The binder covers a mostly helical surface of a thiamine phosphate synthase/TenI domain-containing protein from unclassified Rhodospirillaceae, where nonpolar side chains lie alongside several arginines and short loops. Everything said here about structures and binding comes from a prediction model, with no laboratory measurement behind it.

The target sequence is: MSEDGILHLSKIGRRLNLSSGAAHLPYLYFMTDSVRTPDPIQIARRLPRGTAVILRHYDTPDRYTLAKDLKRICQDRSLILIIAEDARLADIVAADGLHLPEWAITQPQPGHRRWSRLNNRILTAAVHSTRALYAAQKMGADAVLASPVFTTASHPNKDATGVFHFARQSSSALVPMIALGGITRVTAPRLIGTACAGIAAIGSLSELSRR

The starting design, a 94-residue minibinder, is: MLEEIDSMNRAEMKDLLQELLEALEQQDDDGENAEIRMGAIVAIKYVLRRLDYLDDEDDDDDDDDDDDDDDEEYRAYVRMALQMYAEYRRRRNQ

Computed backbone of the complex, before any changes:
């Protein structure tokens, strides 16, 4: 794993965050995955200060203990802990935020709605459509995670339509927009010029170092 | 217009995009034409910011800049913006 890769993403994210006026939000989000991130504690120990860790690990045994340990590491390393989906777990471990998948924004559960009204906490939502973006805004999400259509096989000229769409979405959205999907050392600089407020990466740190 | 950028330097390409941006910002469109106009404006603004970023990278390098990779990426972005502008013009003339 290369710390240079994640630091590069952090630098780009910070630049986007400052230029969009969203300094009150994290500028780098690392989304865990039970297959690609089998040890999220090890990853958290290596993330830059101010990074938000979104704990997804939905089916892991004793998710509560994992979340509790991750909260401790996040406190020690000045990271921001966001729990995906489970509002009760987020409450129990005193998470800094809650992350909602797209279905939860359009069909919110009672615990999810309560989180949208909490002060000093972050509510994020994944959005893959204009309708979902609108629903997230109405629900009071502090930021949305949206794909800018970067794929590992894409070339700059094949990304043109996707990045223009993302630039327009990020410019017109009423909430800060975080770029998710295909973000690597190579693709992250292409976000400079959009109005997005930061970047999100999913998987492992070794995948972030790939070119 | 697309063929013409092959003979332009970076400053000329930025001047062209700035002229197109100013022309778009002065149009009084409504309905579907306003949506297409806004798309072109956003695309050109994004590209101008990307070009500024690419210019800043080359200044930090401080050597002879004979590599065409940055200029090819530079022109690729300009072509993207010009295509959005051309689409706006075509639809407005319908």
């Amino acid at each position: 794993m290369s710390e240079d890769g994640i630091l590069h993403l952090s630098k780009i994210g910070r630049r986007l965050n400052l230029s969009s006026g969203a300094a009150h939000l994290p500028y780098l989000y690392f989304m865990t995955d039970s297959v690609r991130t089998p040890d999220p504690i090890q990853i958290a120990r290596r993330l830059p200060r101010g990074t938000a860790v979104i704990l997804r690990h939905y089916d892991t045994p004793d998710r509560y203990t994992l979340a509790k340990d991750l909260k401790r590491i996040c406190q020690d390393r000045s990271l921001i802990l966001i729990i995906a989906e489970d509002a009760r777990l987020a409450d129990i471990v005193a998470a800094d935020g809650l992350h909602l998948p797209e279905w939860a924004i359009t069909q919110p559960q009672p615990g999810h709605r309560r989180w949208s009204r909490l002060n000093n906490r972050i509510l994020t939502a994944a959005v893959h459509s204009t309708r979902a973006l609108y629903a997230a805004q109405k629900m009071g999400a502090d930021a949305v995670l949206a794909s800018p259509v970067f794929t590992t096989a894409s070339h700059p000229n094949k990304d043109a339509t996707g990045v223009f769409h993302f630039a327009r979405q990020s410019s017109s959205a009423l909430v800060p927009m975080i770029a998710l999907g295909g973000i690597t050392r190579v693709t992250a600089p292409r976000l400079i010029g959009t109005a997005c407020a930061g970047i999100a990466a999913i998987g492992s740190l070794s995948e972030l170092s790939r070119r | 217009m697309l063929e013409e950028i092959d003979s332009m330097n970076r400053a000329e390409m930025k001047d062209l995009l700035q002229e197109l941006l100013e022309a778009l910002e002065q149009q009084d469109d409504d309905g579907e034409n306003a949506e297409i106009r806004m798309g072109a404006i956003v695309a050109i603004k994004y590209v101008l910011r990307r070009l500024d970023y690419l210019d800043d990278e080359d200044d930090d390098d401080d050597d002879d800049d004979d590599d065409d990779d940055d200029d090819e990426e530079y022109r690729a972005y300009v072509r993207m913006a010009l295509q959005m502008y051309a689409e706006y013009r075509r639809r407005r003339n319908q």

At the start, the binder's third helix runs across the site, from target Arg168 at one end to target Arg15 at the other. Its fourth helix lies alongside, and both meet target Phe164. All swaps are in the binder, and each step builds on and is compared with the current lead, meaning the best design so far.

Step 1 is p.Arg50Gln, in helix 3. The arginine hydrogen-bonds to the backbone of target Pro189 and rests against target Arg190. The variant scores far above the starting design and becomes the current lead. Gln50 keeps that hydrogen bond and also bonds to the backbone of target Ile192. A neutral amide probably suits these backbone groups while sparing the binder a positive charge next to Arg190.

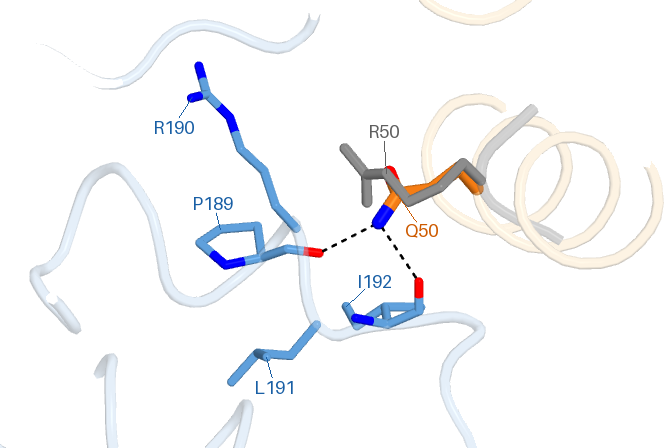
The p.Arg50Gln swap beside target Pro189, Arg190 and Ile192, with the old side chain in gray, the new one in orange and target residues in blue. In every panel, a dashed line is a polar contact in that particular model; the text goes by what most predictions agree on, which may be fewer bonds.

Step 2 makes p.Met38Glu, replacing a helix 3 methionine that leans on target Arg168. The result is about level with the current lead, so methionine stays. Glu38 still lies against Arg168 without forming a salt bridge, although one appears between binder Asp56 and target Arg15. Either side chain seems able to supply the contact at position 38.

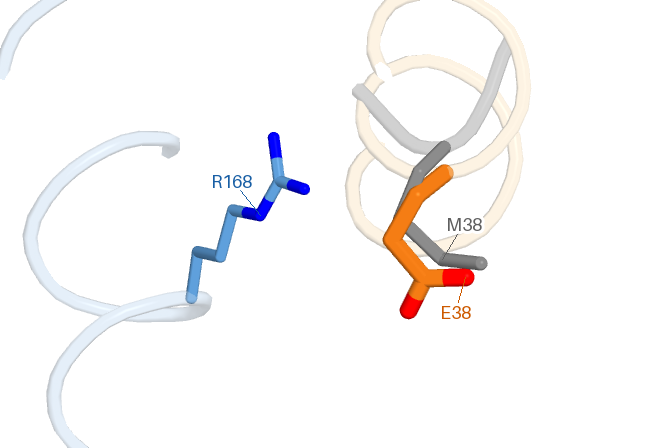
The p.Met38Glu swap next to target Arg168.

Step 3 combines p.Glu35Gln, p.Tyr46Phe and p.Glu57Met, all in helix 3. Glu35 forms a salt bridge with target Arg168, and Glu57 has no lasting target contact. Tyr46 nestles among target Val163, Phe164, Arg190, Gly193 and Thr194 and hydrogen-bonds to the Arg190 backbone. This design is predicted to bind far worse and is dropped. It cannot be placed on the target with confidence. Losing the charge at 35 or the hydroxyl at 46 could matter, but this step cannot separate the swaps.

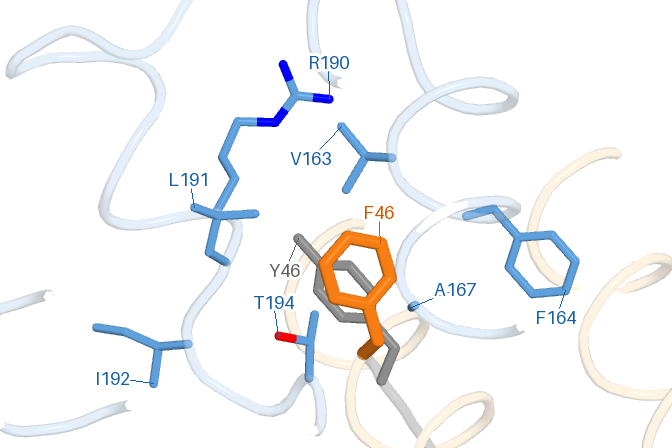
The p.Tyr46Phe swap among target Val163, Phe164, Arg190 and Thr194.

Step 4 brings together p.Glu35Tyr, p.Ala43Arg and p.Met84Phe. Glu35 pairs with target Arg168, while Ala43 in helix 3 and Met84 in helix 4 both touch target Phe164. The combination scores far below the current lead and is discarded. No reliable binding arrangement emerges. Crowding around Phe164 and extra positive charge near Arg168 are plausible causes, though neither is tested alone.

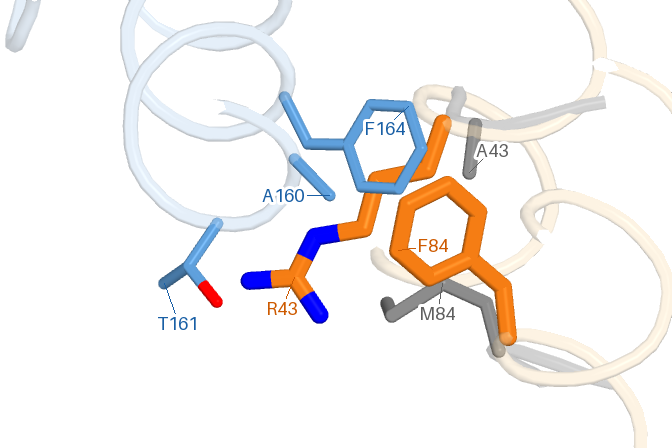
The p.Ala43Arg and p.Met84Phe swaps with target Ala160, Thr161 and Phe164.

Step 5 takes p.Tyr46Phe by itself, removing only the hydroxyl from the ring that sits by target Val163 and Phe164 and bonds to the Arg190 backbone. Predicted binding is far worse, and tyrosine stays. The binder's position becomes uncertain, which suggests that the hydrogen bond anchors the ring in a way nonpolar contact cannot. This swap would also be enough to account for step 3.

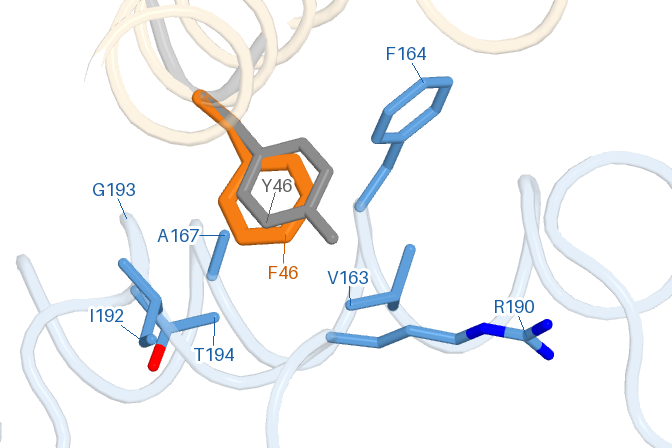
The p.Tyr46Phe swap with target Val163, Phe164, Arg190, Gly193 and Thr194.

In step 6, p.Glu35Arg reverses the charge of the residue that pairs with target Arg168. It scores far below the current lead and is not kept. There is no trustworthy complex to inspect, but repulsion between the new arginine and Arg168 is a likely explanation.

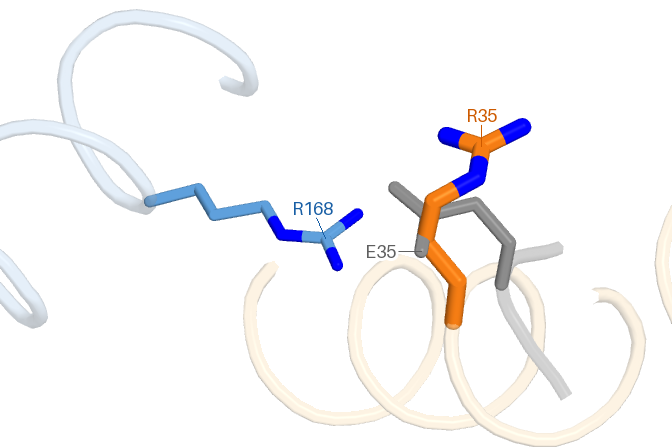
The p.Glu35Arg swap beside target Arg168.

Step 7 changes helix 3 with p.Ala43Gln, p.Asp56Ser and p.Glu57Arg. Ala43 touches target Phe164, Asp56 only grazes target Arg15, and Glu57 has no regular partner. The variant is predicted to bind far worse, so all three swaps are dropped. The model finds no convincing placement. Glutamine may be too long at 43, or losing two acids and adding an arginine may sit badly with this basic surface.

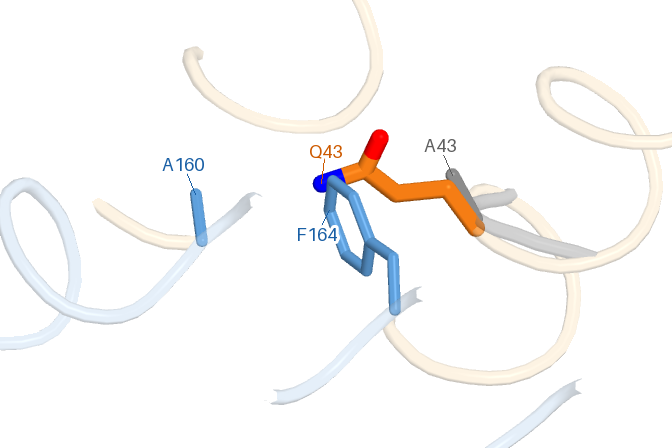
The p.Ala43Gln swap near target Ala160 and Phe164.

Step 8 is p.Asp70Trp, at a helix 4 position with no consistent target contact. It scores above the current lead and is carried forward. Trp70 has no steady contact either, but other binder residues rearrange theirs. Glu73 gains a salt bridge to target Arg190, Gln50 settles against that arginine, and Ala76 takes over from Tyr77 and Met80 in touching target Pro156. The benefit may come indirectly from how helix 4 sits, since the tryptophan's own contacts do not explain it.

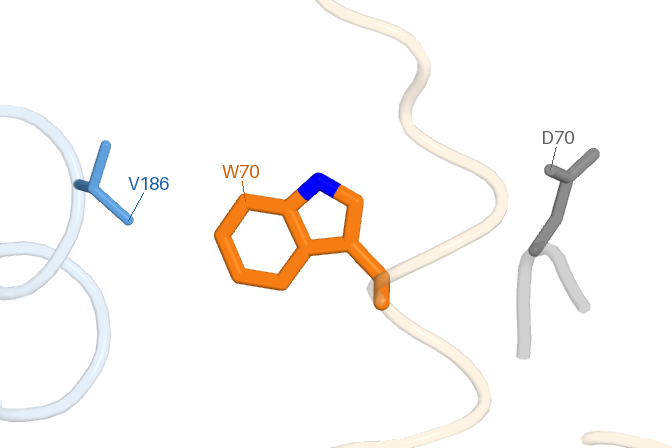
The p.Asp70Trp swap, shown with target Val186.

Step 9 pairs p.Ala43Asp with p.Ala76Glu, replacing alanines that touch target Phe164 and Pro156, respectively. Predicted binding is essentially unchanged, and the alanines remain. Asp43 keeps the Phe164 contact and forms a salt bridge with target Arg168, while Glu76 just brushes target Asn157. Binder Val42, Tyr46 and Tyr77 gain some packing, but Glu35 loses its salt bridge and backbone hydrogen bond to Arg168. That arginine appears to trade one acidic partner for another, with little net benefit.

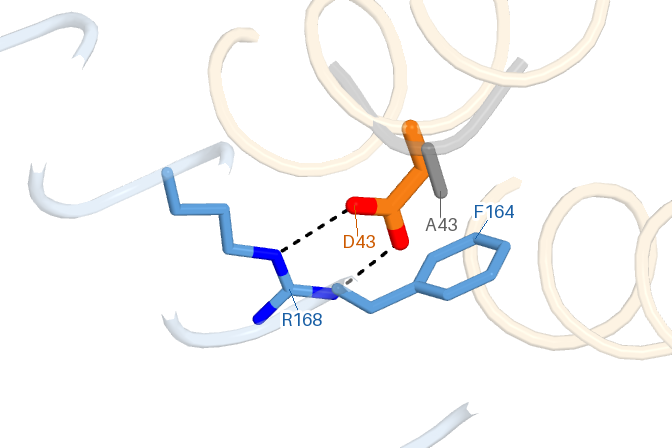
The p.Ala43Asp swap with target Phe164 and Arg168.

Step 10 makes p.Tyr53Arg in helix 3, where the tyrosine lies against target Arg15, Pro189 and Ile192. The design scores far below the current lead and is set aside. Its binding geometry is unresolved. The swap probably removes a useful ring from the proline and isoleucine while bringing positive charge close to Arg15.

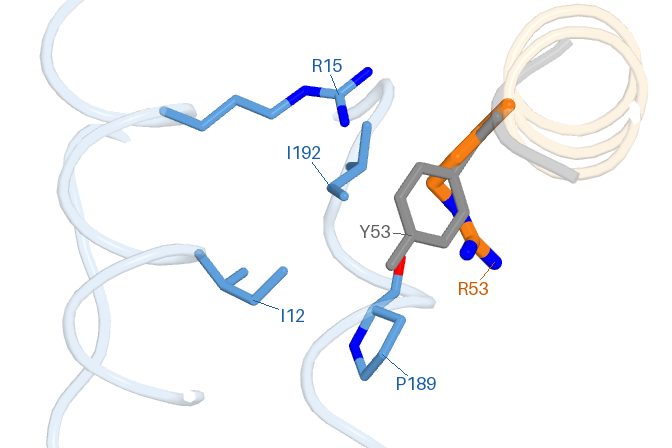
The p.Tyr53Arg swap among target Ile12, Arg15, Pro189 and Ile192.

With p.Ala81Ile, step 11 enlarges a helix 4 residue that touches target Phe164. The two designs score about the same, so alanine is retained. Ile81 still meets Phe164, as binder Tyr77 now does, while binder Ala76 leaves target Pro156. There seems to be room for more bulk here, but no reward for it.

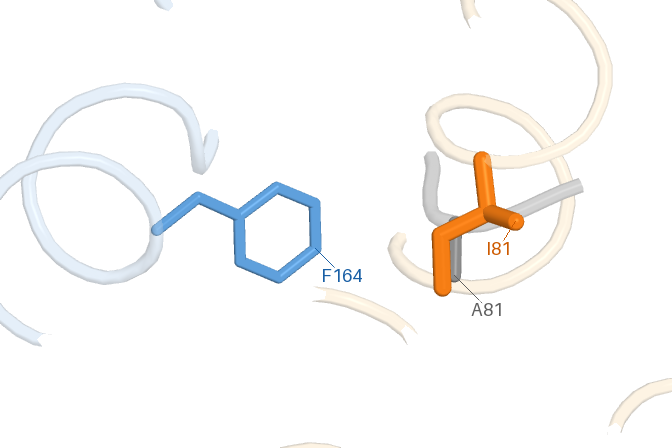
The p.Ala81Ile swap beside target Phe164.

Step 12 is p.Tyr46Thr, replacing the ring that reaches target Val163, Phe164 and the stretch from Arg190 to Thr194. This variant is predicted to bind far worse and is rejected. No dependable complex results. Threonine has a hydroxyl, but is presumably too short to deliver it to the Arg190 backbone or fill the ring's space. Together with step 5, this suggests that the position needs both ring and hydroxyl.

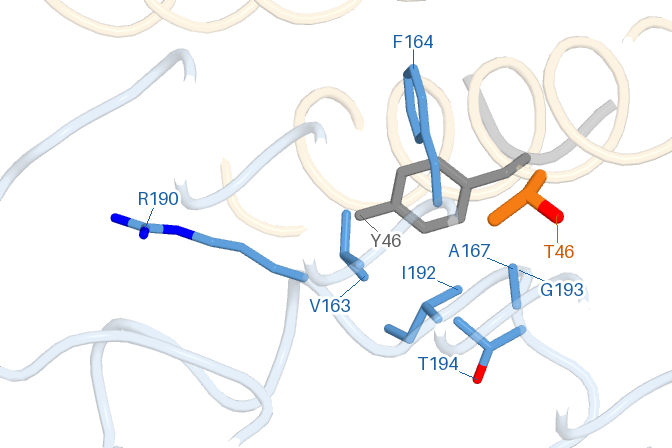
The p.Tyr46Thr swap with target Val163, Phe164, Arg190, Gly193 and Thr194.

Step 13 makes p.Asp65Glu in the binder's acidic loop, at a residue with no persistent target contact. It scores on a par with the current lead, which stands. Glu65 also stays out of the interface, and keeping the same charge there would be expected to change little.

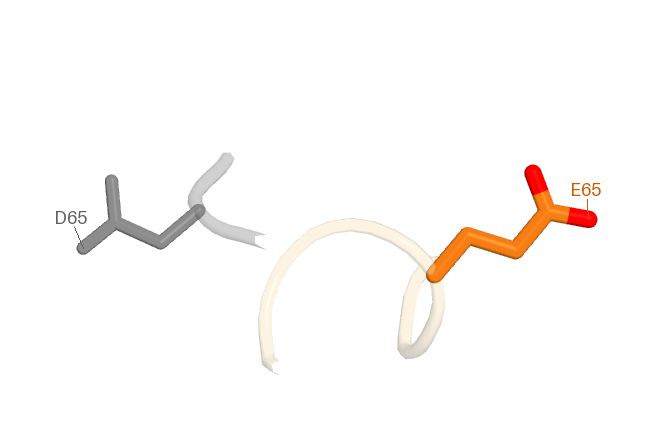
The p.Asp65Glu swap, with no target residue near enough to draw.

Step 14 combines p.Arg49Ala and p.Asp56Glu in helix 3 with p.Tyr77Leu in helix 4. Arg49 touches target Gly193 and hydrogen-bonds to its backbone, Asp56 hardly reaches target Arg15, and Tyr77 rests on target Ala160 and Val163. The trio is predicted to bind better and becomes the current lead.

Ala49 now touches target Ile192, as does binder Tyr46. Glu56 forms a salt bridge with Arg15, and Leu77 meets target Phe164. Meanwhile, binder Tyr53, Ala76 and Ala81 lose contact with target Arg15, Pro156 and Phe164, respectively. The longer acid, the removal of a positive charge and the leucine's fit could each contribute, and none can be credited alone.

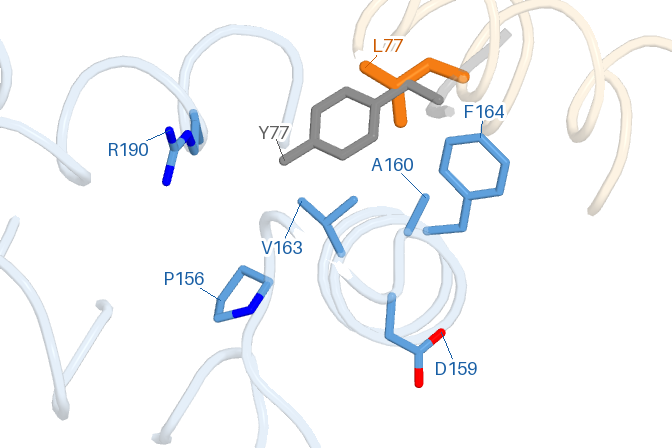
The p.Tyr77Leu swap near target Ala160, Val163, Phe164 and Arg190.

Step 15 alters helix 4 with p.Tyr74Asn and p.Met80Leu. Tyr74 has no stable target contact, whereas Met80 lies on target Ala160, Thr161 and Phe164. Predicted binding hardly moves, and neither swap is kept. Asn74 and binder Gln50 gain hydrogen bonds to target Arg190, and binder Met38 touches target Arg168. Leu80 holds on to Ala160 and Phe164 but loses Thr161. The changes may offset each other, or the new bonds may offer little over bonds to water.

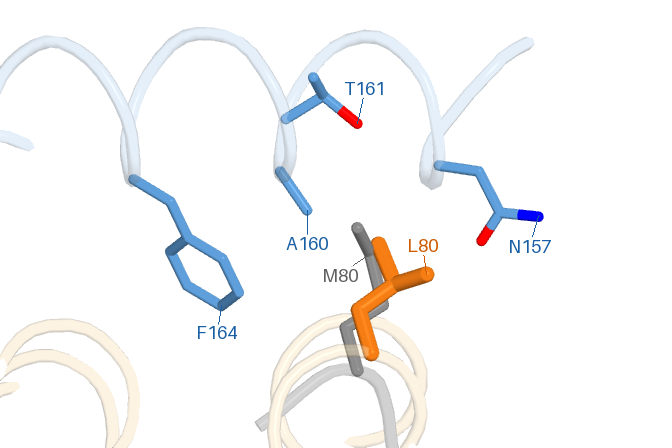
The p.Met80Leu swap with target Asn157, Ala160, Thr161 and Phe164.

Step 16 is p.Gln50Asp, at the residue that hydrogen-bonds to the backbones of target Pro189 and Ile192. It scores far below the current lead, so glutamine stays. The model can no longer seat the binder reliably. Aspartate is shorter and, unlike glutamine or arginine, cannot donate a side-chain hydrogen bond to a backbone carbonyl. That probably outweighs any attraction to nearby target Arg190.

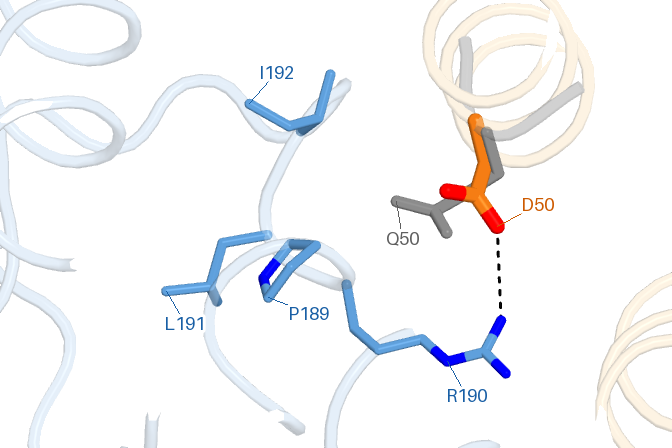
The p.Gln50Asp swap beside target Pro189, Arg190 and Ile192.

Step 17 pairs p.Glu35Ser with p.Met80Gln. Glu35 holds target Arg168 through a salt bridge and a backbone hydrogen bond, and Met80 contacts target Ala160, Thr161 and Phe164. This design scores above the current lead and replaces it.

Ser35 keeps the backbone bond and makes a side-chain hydrogen bond to Arg168, so the salt bridge appears dispensable. Gln80 still touches Ala160 and Phe164 while hydrogen-bonding to the backbones of target Asn157, Lys158 and Ala160. Binder Tyr53 also regains target Arg15. Glutamine plausibly adds polar contacts at much the same reach as methionine, but the gain belongs to the pair.

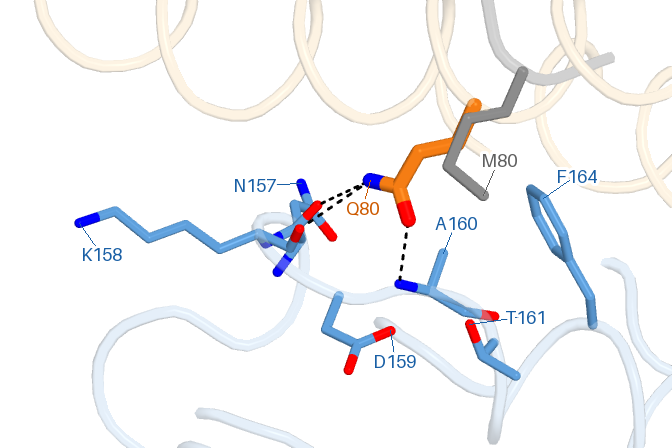
The p.Met80Gln swap among target Asn157, Lys158, Ala160 and Phe164.

Step 18 makes p.Ser35Phe, where serine hydrogen-bonds to target Arg168. The variant scores about level with the current lead, and serine is kept. Phe35 preserves the backbone hydrogen bond and lies against the arginine. Contact with the ring may make up for the lost side-chain bond.

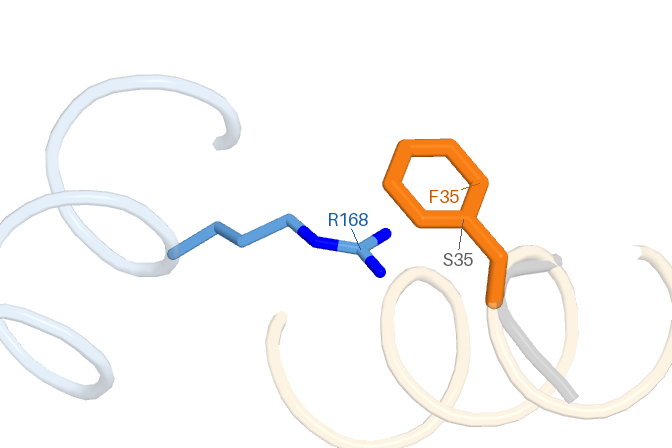
The p.Ser35Phe swap next to target Arg168.

The best design overall is the one from step 17, which is predicted to bind far better than the start and has a confidently modelled interface. It carries p.Glu35Ser, p.Arg49Ala, p.Arg50Gln, p.Asp56Glu, p.Asp70Trp, p.Tyr77Leu and p.Met80Gln.

Its sequence is: MLEEIDSMNRAEMKDLLQELLEALEQQDDDGENASIRMGAIVAIKYVLAQLDYLDEEDDDDDDDDDDDDWDEEYRALVRQALQMYAEYRRRRNQ

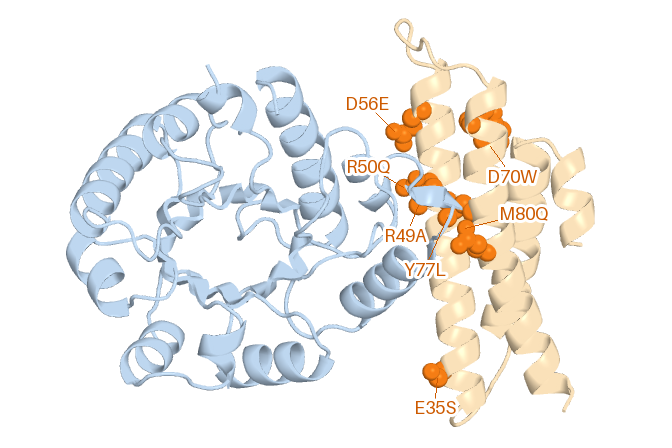
The whole final complex, with the target in pale blue, the binder in pale orange and side chains that differ from the start as orange spheres.

Against this target, the predictions favor a binder that surrounds target Phe164 and hydrogen-bonds to the backbone on either side of it. Binder Ala43, Tyr46, Val47, Leu77, Gln80 and Met84 enclose that ring. The clearest preferences, each backed by single swaps, are tyrosine at 46 for its ring and hydroxyl, glutamine at 50 as a neutral hydrogen-bond donor, and tyrosine over arginine at 53. Ser35, Ala49, Glu56, Leu77 and Gln80 are favored only as parts of combinations, while Trp70 seems to help indirectly.

The predictions disfavor arginine at binder positions 35, 50 and 53, each close to a target arginine. Acids are no general remedy: binder Glu56 and Glu73 find salt bridges with target Arg15 and Arg190, but designs adding acids at 38 or 43 gain nothing, and aspartate at 50 is predicted to bind far worse. Position 35 accepts acidic, small polar or aromatic side chains, while long side chains at 43 remain suspect, having appeared only in combinations that score far below the current lead.